The target was a Nocardia protein containing a translation elongation factor EFTu-like domain, with this sequence: MTEVNFTVTDVFDIQTRDGLLVAGQLVSGEITAGDVLRNATTGKPVTVLGVEFHSSREPGRFTLIIDRRDHAHIQVGQHLEGPR

The starting binder was a 122-residue nanobody: EVQLVESGGGLVQPGGSLTLSCAASGSISSFSFLAWYRQAPGKKRELVAGILGSGYTYYMDSVKGRFTISRDNAKNSVYLQMNSLRAEDTAVYYCAAVQPDSGSGSTLVPYWGQGTLVTVSS

Predicted complex (target, then binder):
Amino acid sequence: MTEVNFTVTDVFDIQTRDGLLVAGQLVSGEITAGDVLRNATTGKPVTVLGVEFHSSREPGRFTLIIDRRDHAHIQVGQHLEGPR
Amino acid sequence: EVQLVESGGGLVQPGGSLTLSCAASGSISSFSFLAWYRQAPGKKRELVAGILGSGYTYYMDSVKGRFTISRDNAKNSVYLQMNSLRAEDTAVYYCAAVQPDSGSGSTLVPYWGQGTLVTVSS
Repeated sequence: MTEVNFTVTDVFDIQTRDGLLVAGQLVSGEITAGDVLRNATTGKPVTVLGVEFHSSREPGRFTLIIDRRDHAHIQVGQHLEGPR
Repeated sequence: EVQLVESGGGLVQPGGSLTLSCAASGSISSFSFLAWYRQAPGKKRELVAGILGSGYTYYMDSVKGRFTISRDNAKNSVYLQMNSLRAEDTAVYYCAAVQPDSGSGSTLVPYWGQGTLVTVSS
């Protein structure tokens, strides 16, 4: 089973109570709404509320809706990983 | 390169309805996030409703059950159906689109319309 590895390239606060957009590159694995990933730097959980694939011209590029409660756990350049 | 043009604003009485429309110059299937924001005089702009390309939707608490966001890819348009309008819904409403940059796609670029005024007044 290939673990998820997702590199965060941008964070865009859409000013909701529930979530924010996180752009990045999916290096390995697959991400589905409802997944709980882990920030590889801090070990903190990151809950995925939604997933948007950019286009076939940008394979591996996704925008995630991330639970806003996890905002402090995400910065550009960090990696999200799991589930195992 | 991306232009967004809102329409459908106007004056309406409390309890009334309006449909806002936003026409995009690019394909709306390319956008990661389409949304309506609003800004009342003297207040910060706030997200009212949003929709991902995947169909995931968001609504601010005060509009849940009254407003519905939708998109029509064939018409390159996003809509906001506003029902049971209240005085506190009075604001300039802005269409917004967020898409990956045209280069590497590593950053998210927001685009904004010029806004359409909604006035809810008895």

The site combined target strands, carrying hydrophobic F12, L21, A23 and I65 and acidic E52, with loop residues such as I14, T16, D18 and H54. The binder's CDR1 lay against target I14 and L21, its CDR2 by target E52 and I65, and its CDR3 along target T9, D10 and F12. Numbering is sequential along each chain and follows no antibody scheme. All structures and outcomes here were computed, not measured, and real binding may differ.

Trial 1, S to I at position 32, improved predicted affinity over the start. In CDR1, serine had only grazed target E52 and T63, whereas isoleucine packed against both. The larger side chain probably filled that space better, although binder V98 lost contact with target L21. The substitution was carried forward.

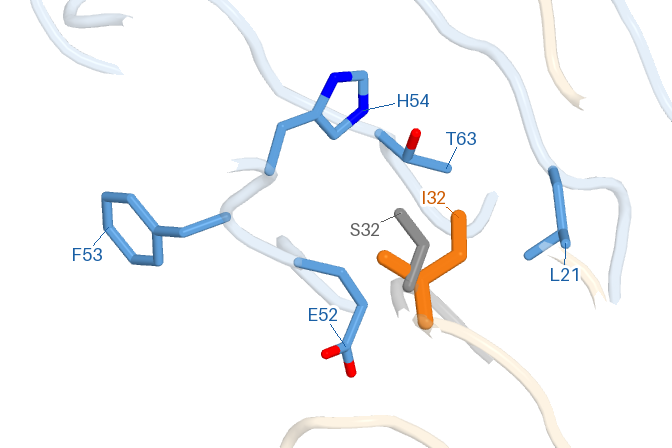
S to I at position 32 near target E52 and T63, with the old side chain gray, the new one orange and target residues blue. Each close-up shows one of several predicted models, with close polar atoms joined by dashes; the text goes by what most predictions agree on, which may be fewer bonds.

With trial 2, P to W at position 100, the binder was expected to bind less avidly than the best design so far. Proline had rested on target H54. Tryptophan also reached target A23 and R61 and hydrogen-bonded to H54 and E58, but binder I32 lost its packing on target E52, and binder S104 its backbone hydrogen bond to target R61. Accommodating the large ring may have cost more than it returned, and proline stayed.

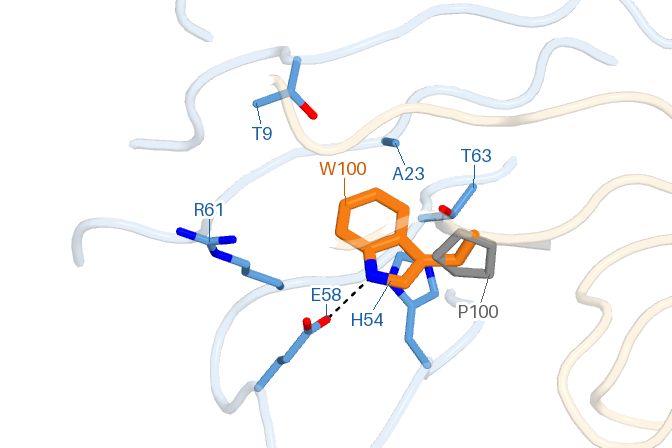
P to W at position 100, with target A23, H54, E58 and R61.

After trial 3, L to T at position 108, modelled binding was far looser. Leucine had packed against target F12, L21 and A23 while making a backbone hydrogen bond to D10. The variant could not be placed reliably, suggesting that threonine was too short and polar for this hydrophobic patch.

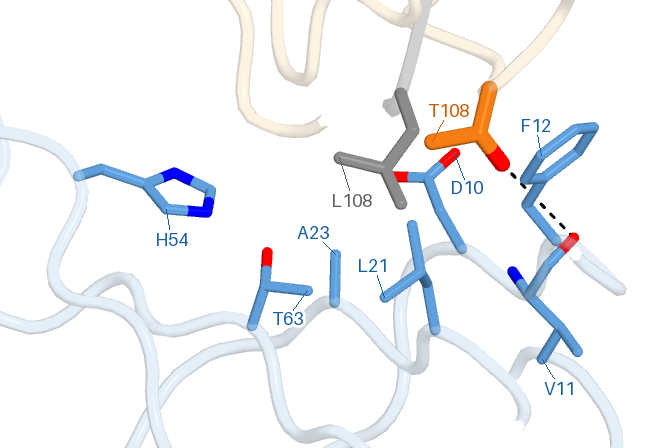
L to T at position 108, with target D10, F12, L21 and A23.

Trial 4 combined Y to V at position 58, V to M at position 98 and S to Y at position 104, for a large loss in predicted affinity. Valine gave up tyrosine's packing on target T16, methionine kept the contact with target F12, and the new tyrosine lost serine's backbone bond to target R61. Binder Y37 and P110 also left target Q15 and F12, respectively. No single substitution could be blamed.

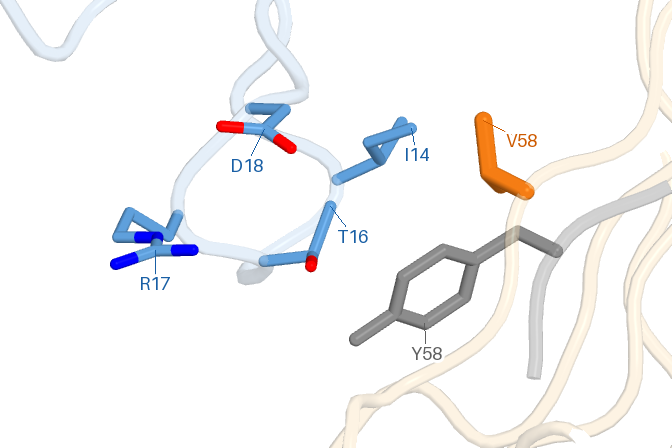
Y to V at position 58, with target I14, T16 and D18.

In trial 5, with T to H at position 107 in place, the binder was predicted to bind about as well as before. Threonine had brushed target D10, and histidine merely brushed T9 and D10, so this side chain seemed peripheral. Threonine was retained.

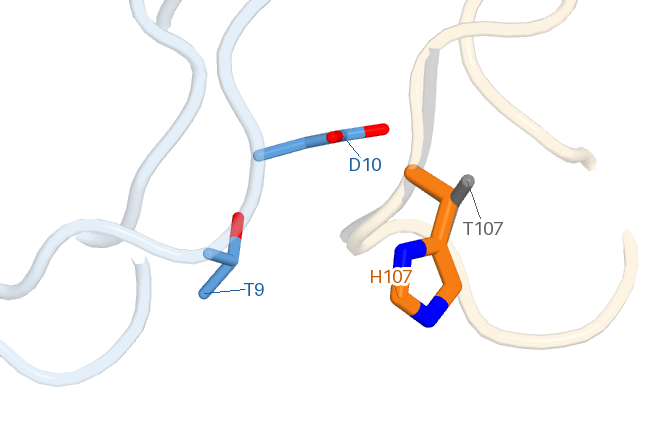
T to H at position 107, beside target T9 and D10.

Trial 6 changed I to A at position 32, G to S at position 103 and S to G at position 106, and computed affinity declined steeply. No dependable pose emerged. Binder G103 had made no lasting contact, but I32 had packed on target E52 and T63, and binder S106 on target T9. Trimming both may have removed support, though the effects were not separated.

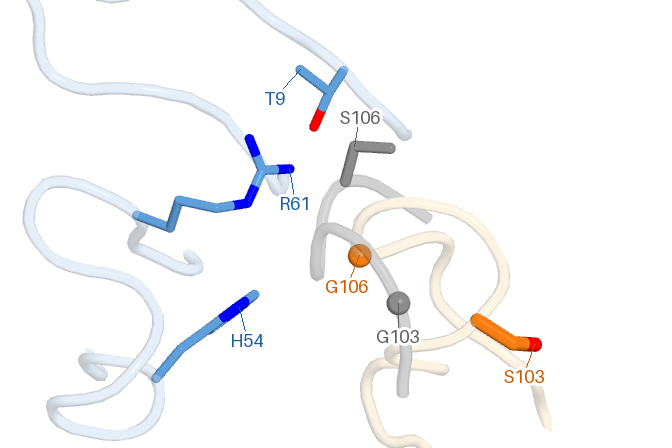
S to G at position 106 and G to S at position 103, with target T9, H54 and R61.

With trial 7, S to T at position 106, the binder was expected to bind much as before. Threonine preserved both the packing and the backbone hydrogen bond with target T9, and its extra methyl group apparently added little. Serine stayed.

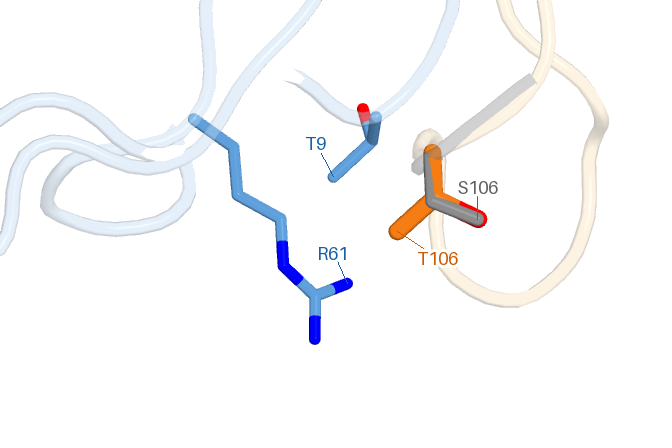
S to T at position 106, with target T9 and R61.

After trial 8, which made L to Q at position 52, G to A at position 53 and S to I at position 104, predicted binding was much looser. Binder L52 had packed against target E52 and I65, while binder G53 and S104 had made backbone bonds to target E52 and R61, respectively. The variant's placement was too uncertain to show which interaction had suffered.

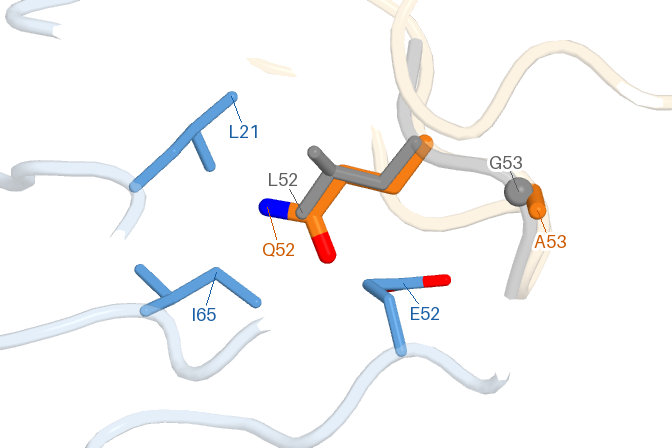
L to Q at position 52 and G to A at position 53, laid onto the earlier pose beside target L21, E52 and I65.

Trial 9 joined G to S at position 53, V to I at position 98 and P to W at position 100, giving a large loss in computed affinity. Serine still hydrogen-bonded to target E52, and isoleucine still touched target F12. Tryptophan made the same contacts as in trial 2, and the bond from binder S104 to target R61 vanished again, this time along with the packing of binder S106 on target T9. A disturbed CDR3 was one possible cause.

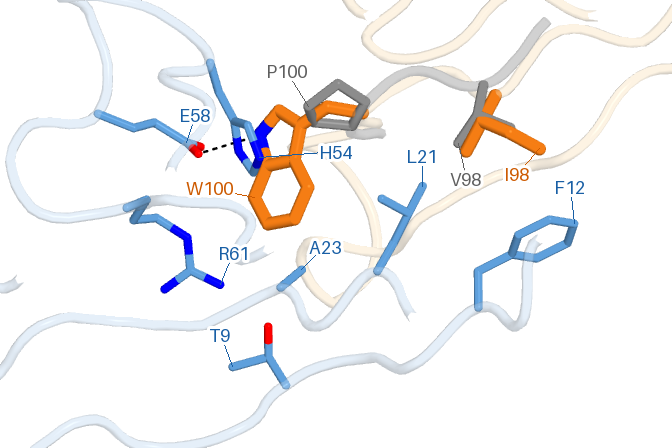
P to W at position 100 and V to I at position 98, with target F12, H54, E58 and R61.

In trial 10, with L to F at position 108, the binder was predicted to bind far worse. Phenylalanine kept leucine's contacts and added packing on target D10, V11 and T63. New contacts formed elsewhere too, but binder S104 and S106 lost their backbone bonds to target R61 and T9. The ring may have displaced the neighbouring loop, which would explain why touching more of the target did not help.

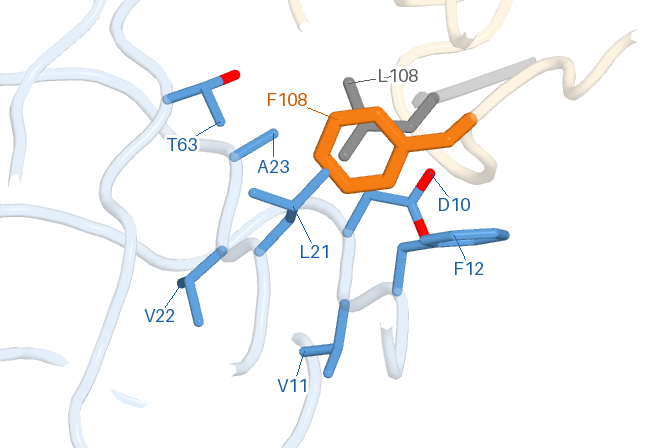
L to F at position 108, with target V11, F12, L21, A23 and T63.

Trial 11 changed S to T at position 104, G to Y at position 105 and L to K at position 108, and modelled affinity fell far below the best design so far. The complex could not be modelled confidently. Putting a charge where leucine had met target F12, L21 and A23 was probably costly, though the two substitutions near target R61 may have contributed.

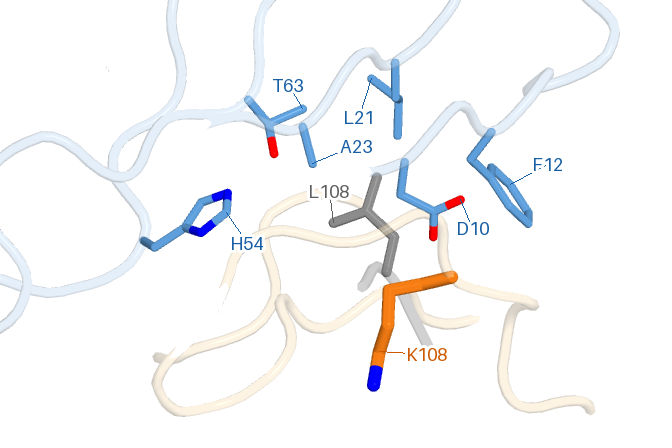
L to K at position 108, laid onto the earlier pose beside target F12, L21 and A23.

With trial 12, comprising L to T at position 52, S to M at position 54 and Y to R at position 56, the binder was expected to bind more avidly. Threonine gave up target I65 but added a hydrogen bond to target E52. Methionine lost serine's side-chain bond to that glutamate, kept the backbone bond and packed on target E52 and F53. Where tyrosine had held no stable contact in the best design so far, arginine formed a salt bridge with target D18, bonded to the backbone of target L49 and lay against I65.

Binder Y58 also gained a bond to the backbone of target D18 and packing on G19, while binder D61 lost its salt bridge to target R17. Hydrogen-bond donors and a positive charge plausibly suited this acidic surface, but the credit belonged to the group. All three substitutions were carried forward.

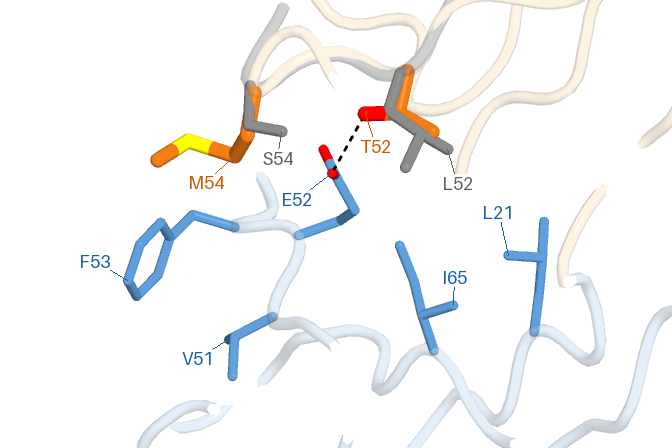
L to T at position 52 and S to M at position 54, with target E52, F53 and I65.

After trial 13, which made F to P at position 33, P to I at position 100 and S to G at position 102, predicted binding was far looser, with no trustworthy pose. Binder F33 had covered target I14 and binder P100 had met target H54, while binder S102 had no regular partner. Lost packing or altered loop shapes could have been responsible, since proline constrains the backbone.

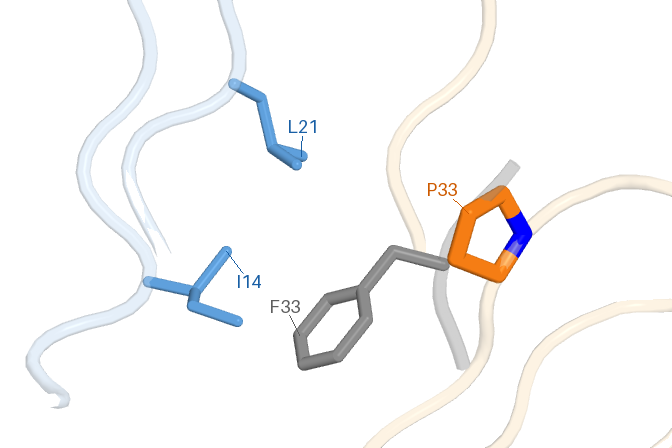
F to P at position 33, laid onto the earlier pose beside target I14 and L21.

Trial 14 combined R to L at position 56, G to I at position 103 and T to A at position 107, for a loss in computed affinity. Leucine still packed on target I65 but could not reproduce arginine's bonds to D18 and L49, and binder Y58 lost its bond to target D18 and its packing on G19. Binder positions 103 and 107 scarcely met the target before or after, so losing arginine was the likeliest cause, though it was not tested alone.

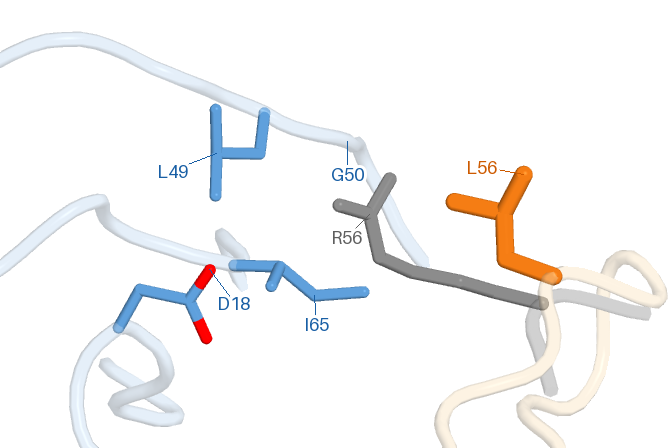
R to L at position 56, with target D18, L49 and I65.

In trial 15, with T to R at position 52, Y to E at position 58 and S to H at position 104, the binder was predicted to bind far worse and could not be placed with confidence. Tyrosine had spanned target I14, T16, D18 and G19, and a glutamate there may have been repelled by D18. The other substitutions replaced binder residues that had bonded to target E52 and R61.

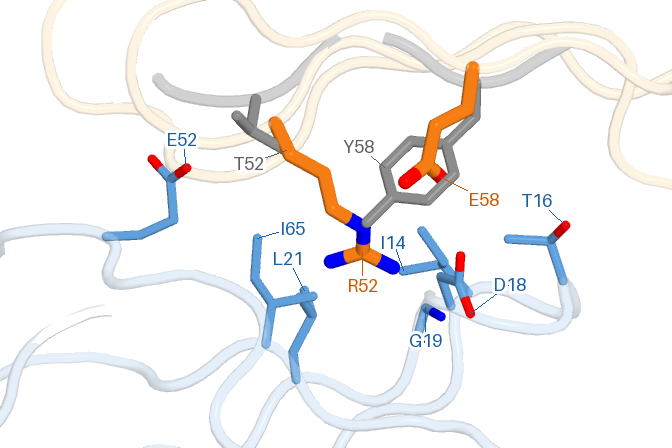
Y to E at position 58 and T to R at position 52, laid onto the earlier pose beside target I14, T16, D18 and E52.

Trial 16 changed I to P at position 32, S to G at position 104 and L to H at position 108, and predicted affinity dropped sharply, leaving no reliable pose. Polar histidine probably suited target F12, L21 and A23 poorly, but losing isoleucine's packing on target E52 and T63, or loosening CDR3 with glycine, could also have mattered.

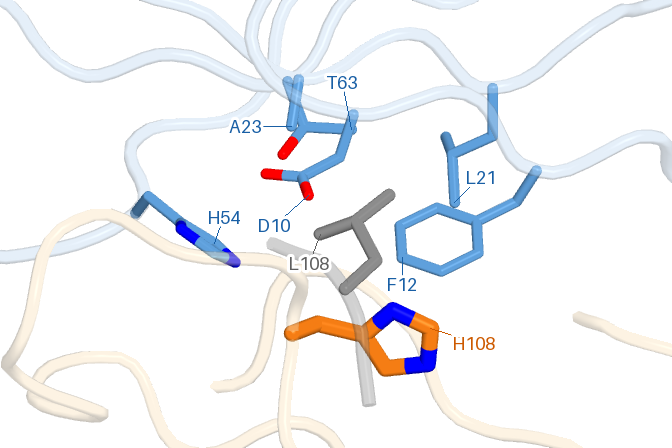
L to H at position 108, with target D10, F12, L21 and A23.

The best design overall came from trial 12 and carried I32, T52, M54 and R56. Its interface was modelled confidently, and it was predicted to bind far better than the start. Its sequence was: EVQLVESGGGLVQPGGSLTLSCAASGSISSFIFLAWYRQAPGKKRELVAGITGMGRTYYMDSVKGRFTISRDNAKNSVYLQMNSLRAEDTAVYYCAAVQPDSGSGSTLVPYWGQGTLVTVSS

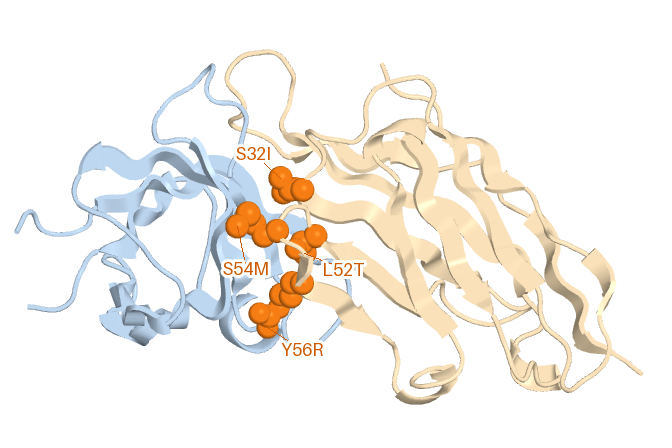
The final complex, with the target pale blue, the binder pale orange and side chains that differ from the start as orange spheres.

Against this target, the predictions favored a medium-sized aliphatic side chain at binder position 108, on target F12, L21 and A23. Leucine did far better there than either threonine or phenylalanine. Around it, they favored a CDR3 that kept its backbone hydrogen bonds to target T9, D10 and R61, with compact proline at position 100, while threonine at 106 and histidine at 107 were tolerated. In CDR1, they preferred isoleucine to serine at position 32, against target E52 and T63. In CDR2, they favored a set of side chains: a small hydrogen-bond donor at 52 and methionine at 54 by target E52, and arginine at 56 with the retained tyrosine at 58 by target D18.

The predictions disfavored large aromatic rings at binder positions 100 and 108, which added contacts while backbone bonds were lost nearby. On weaker evidence, from combined substitutions only, they also argued against lysine or histidine at 108, proline at 32 or 33, glutamate at 58, and replacing binder G53 or S104.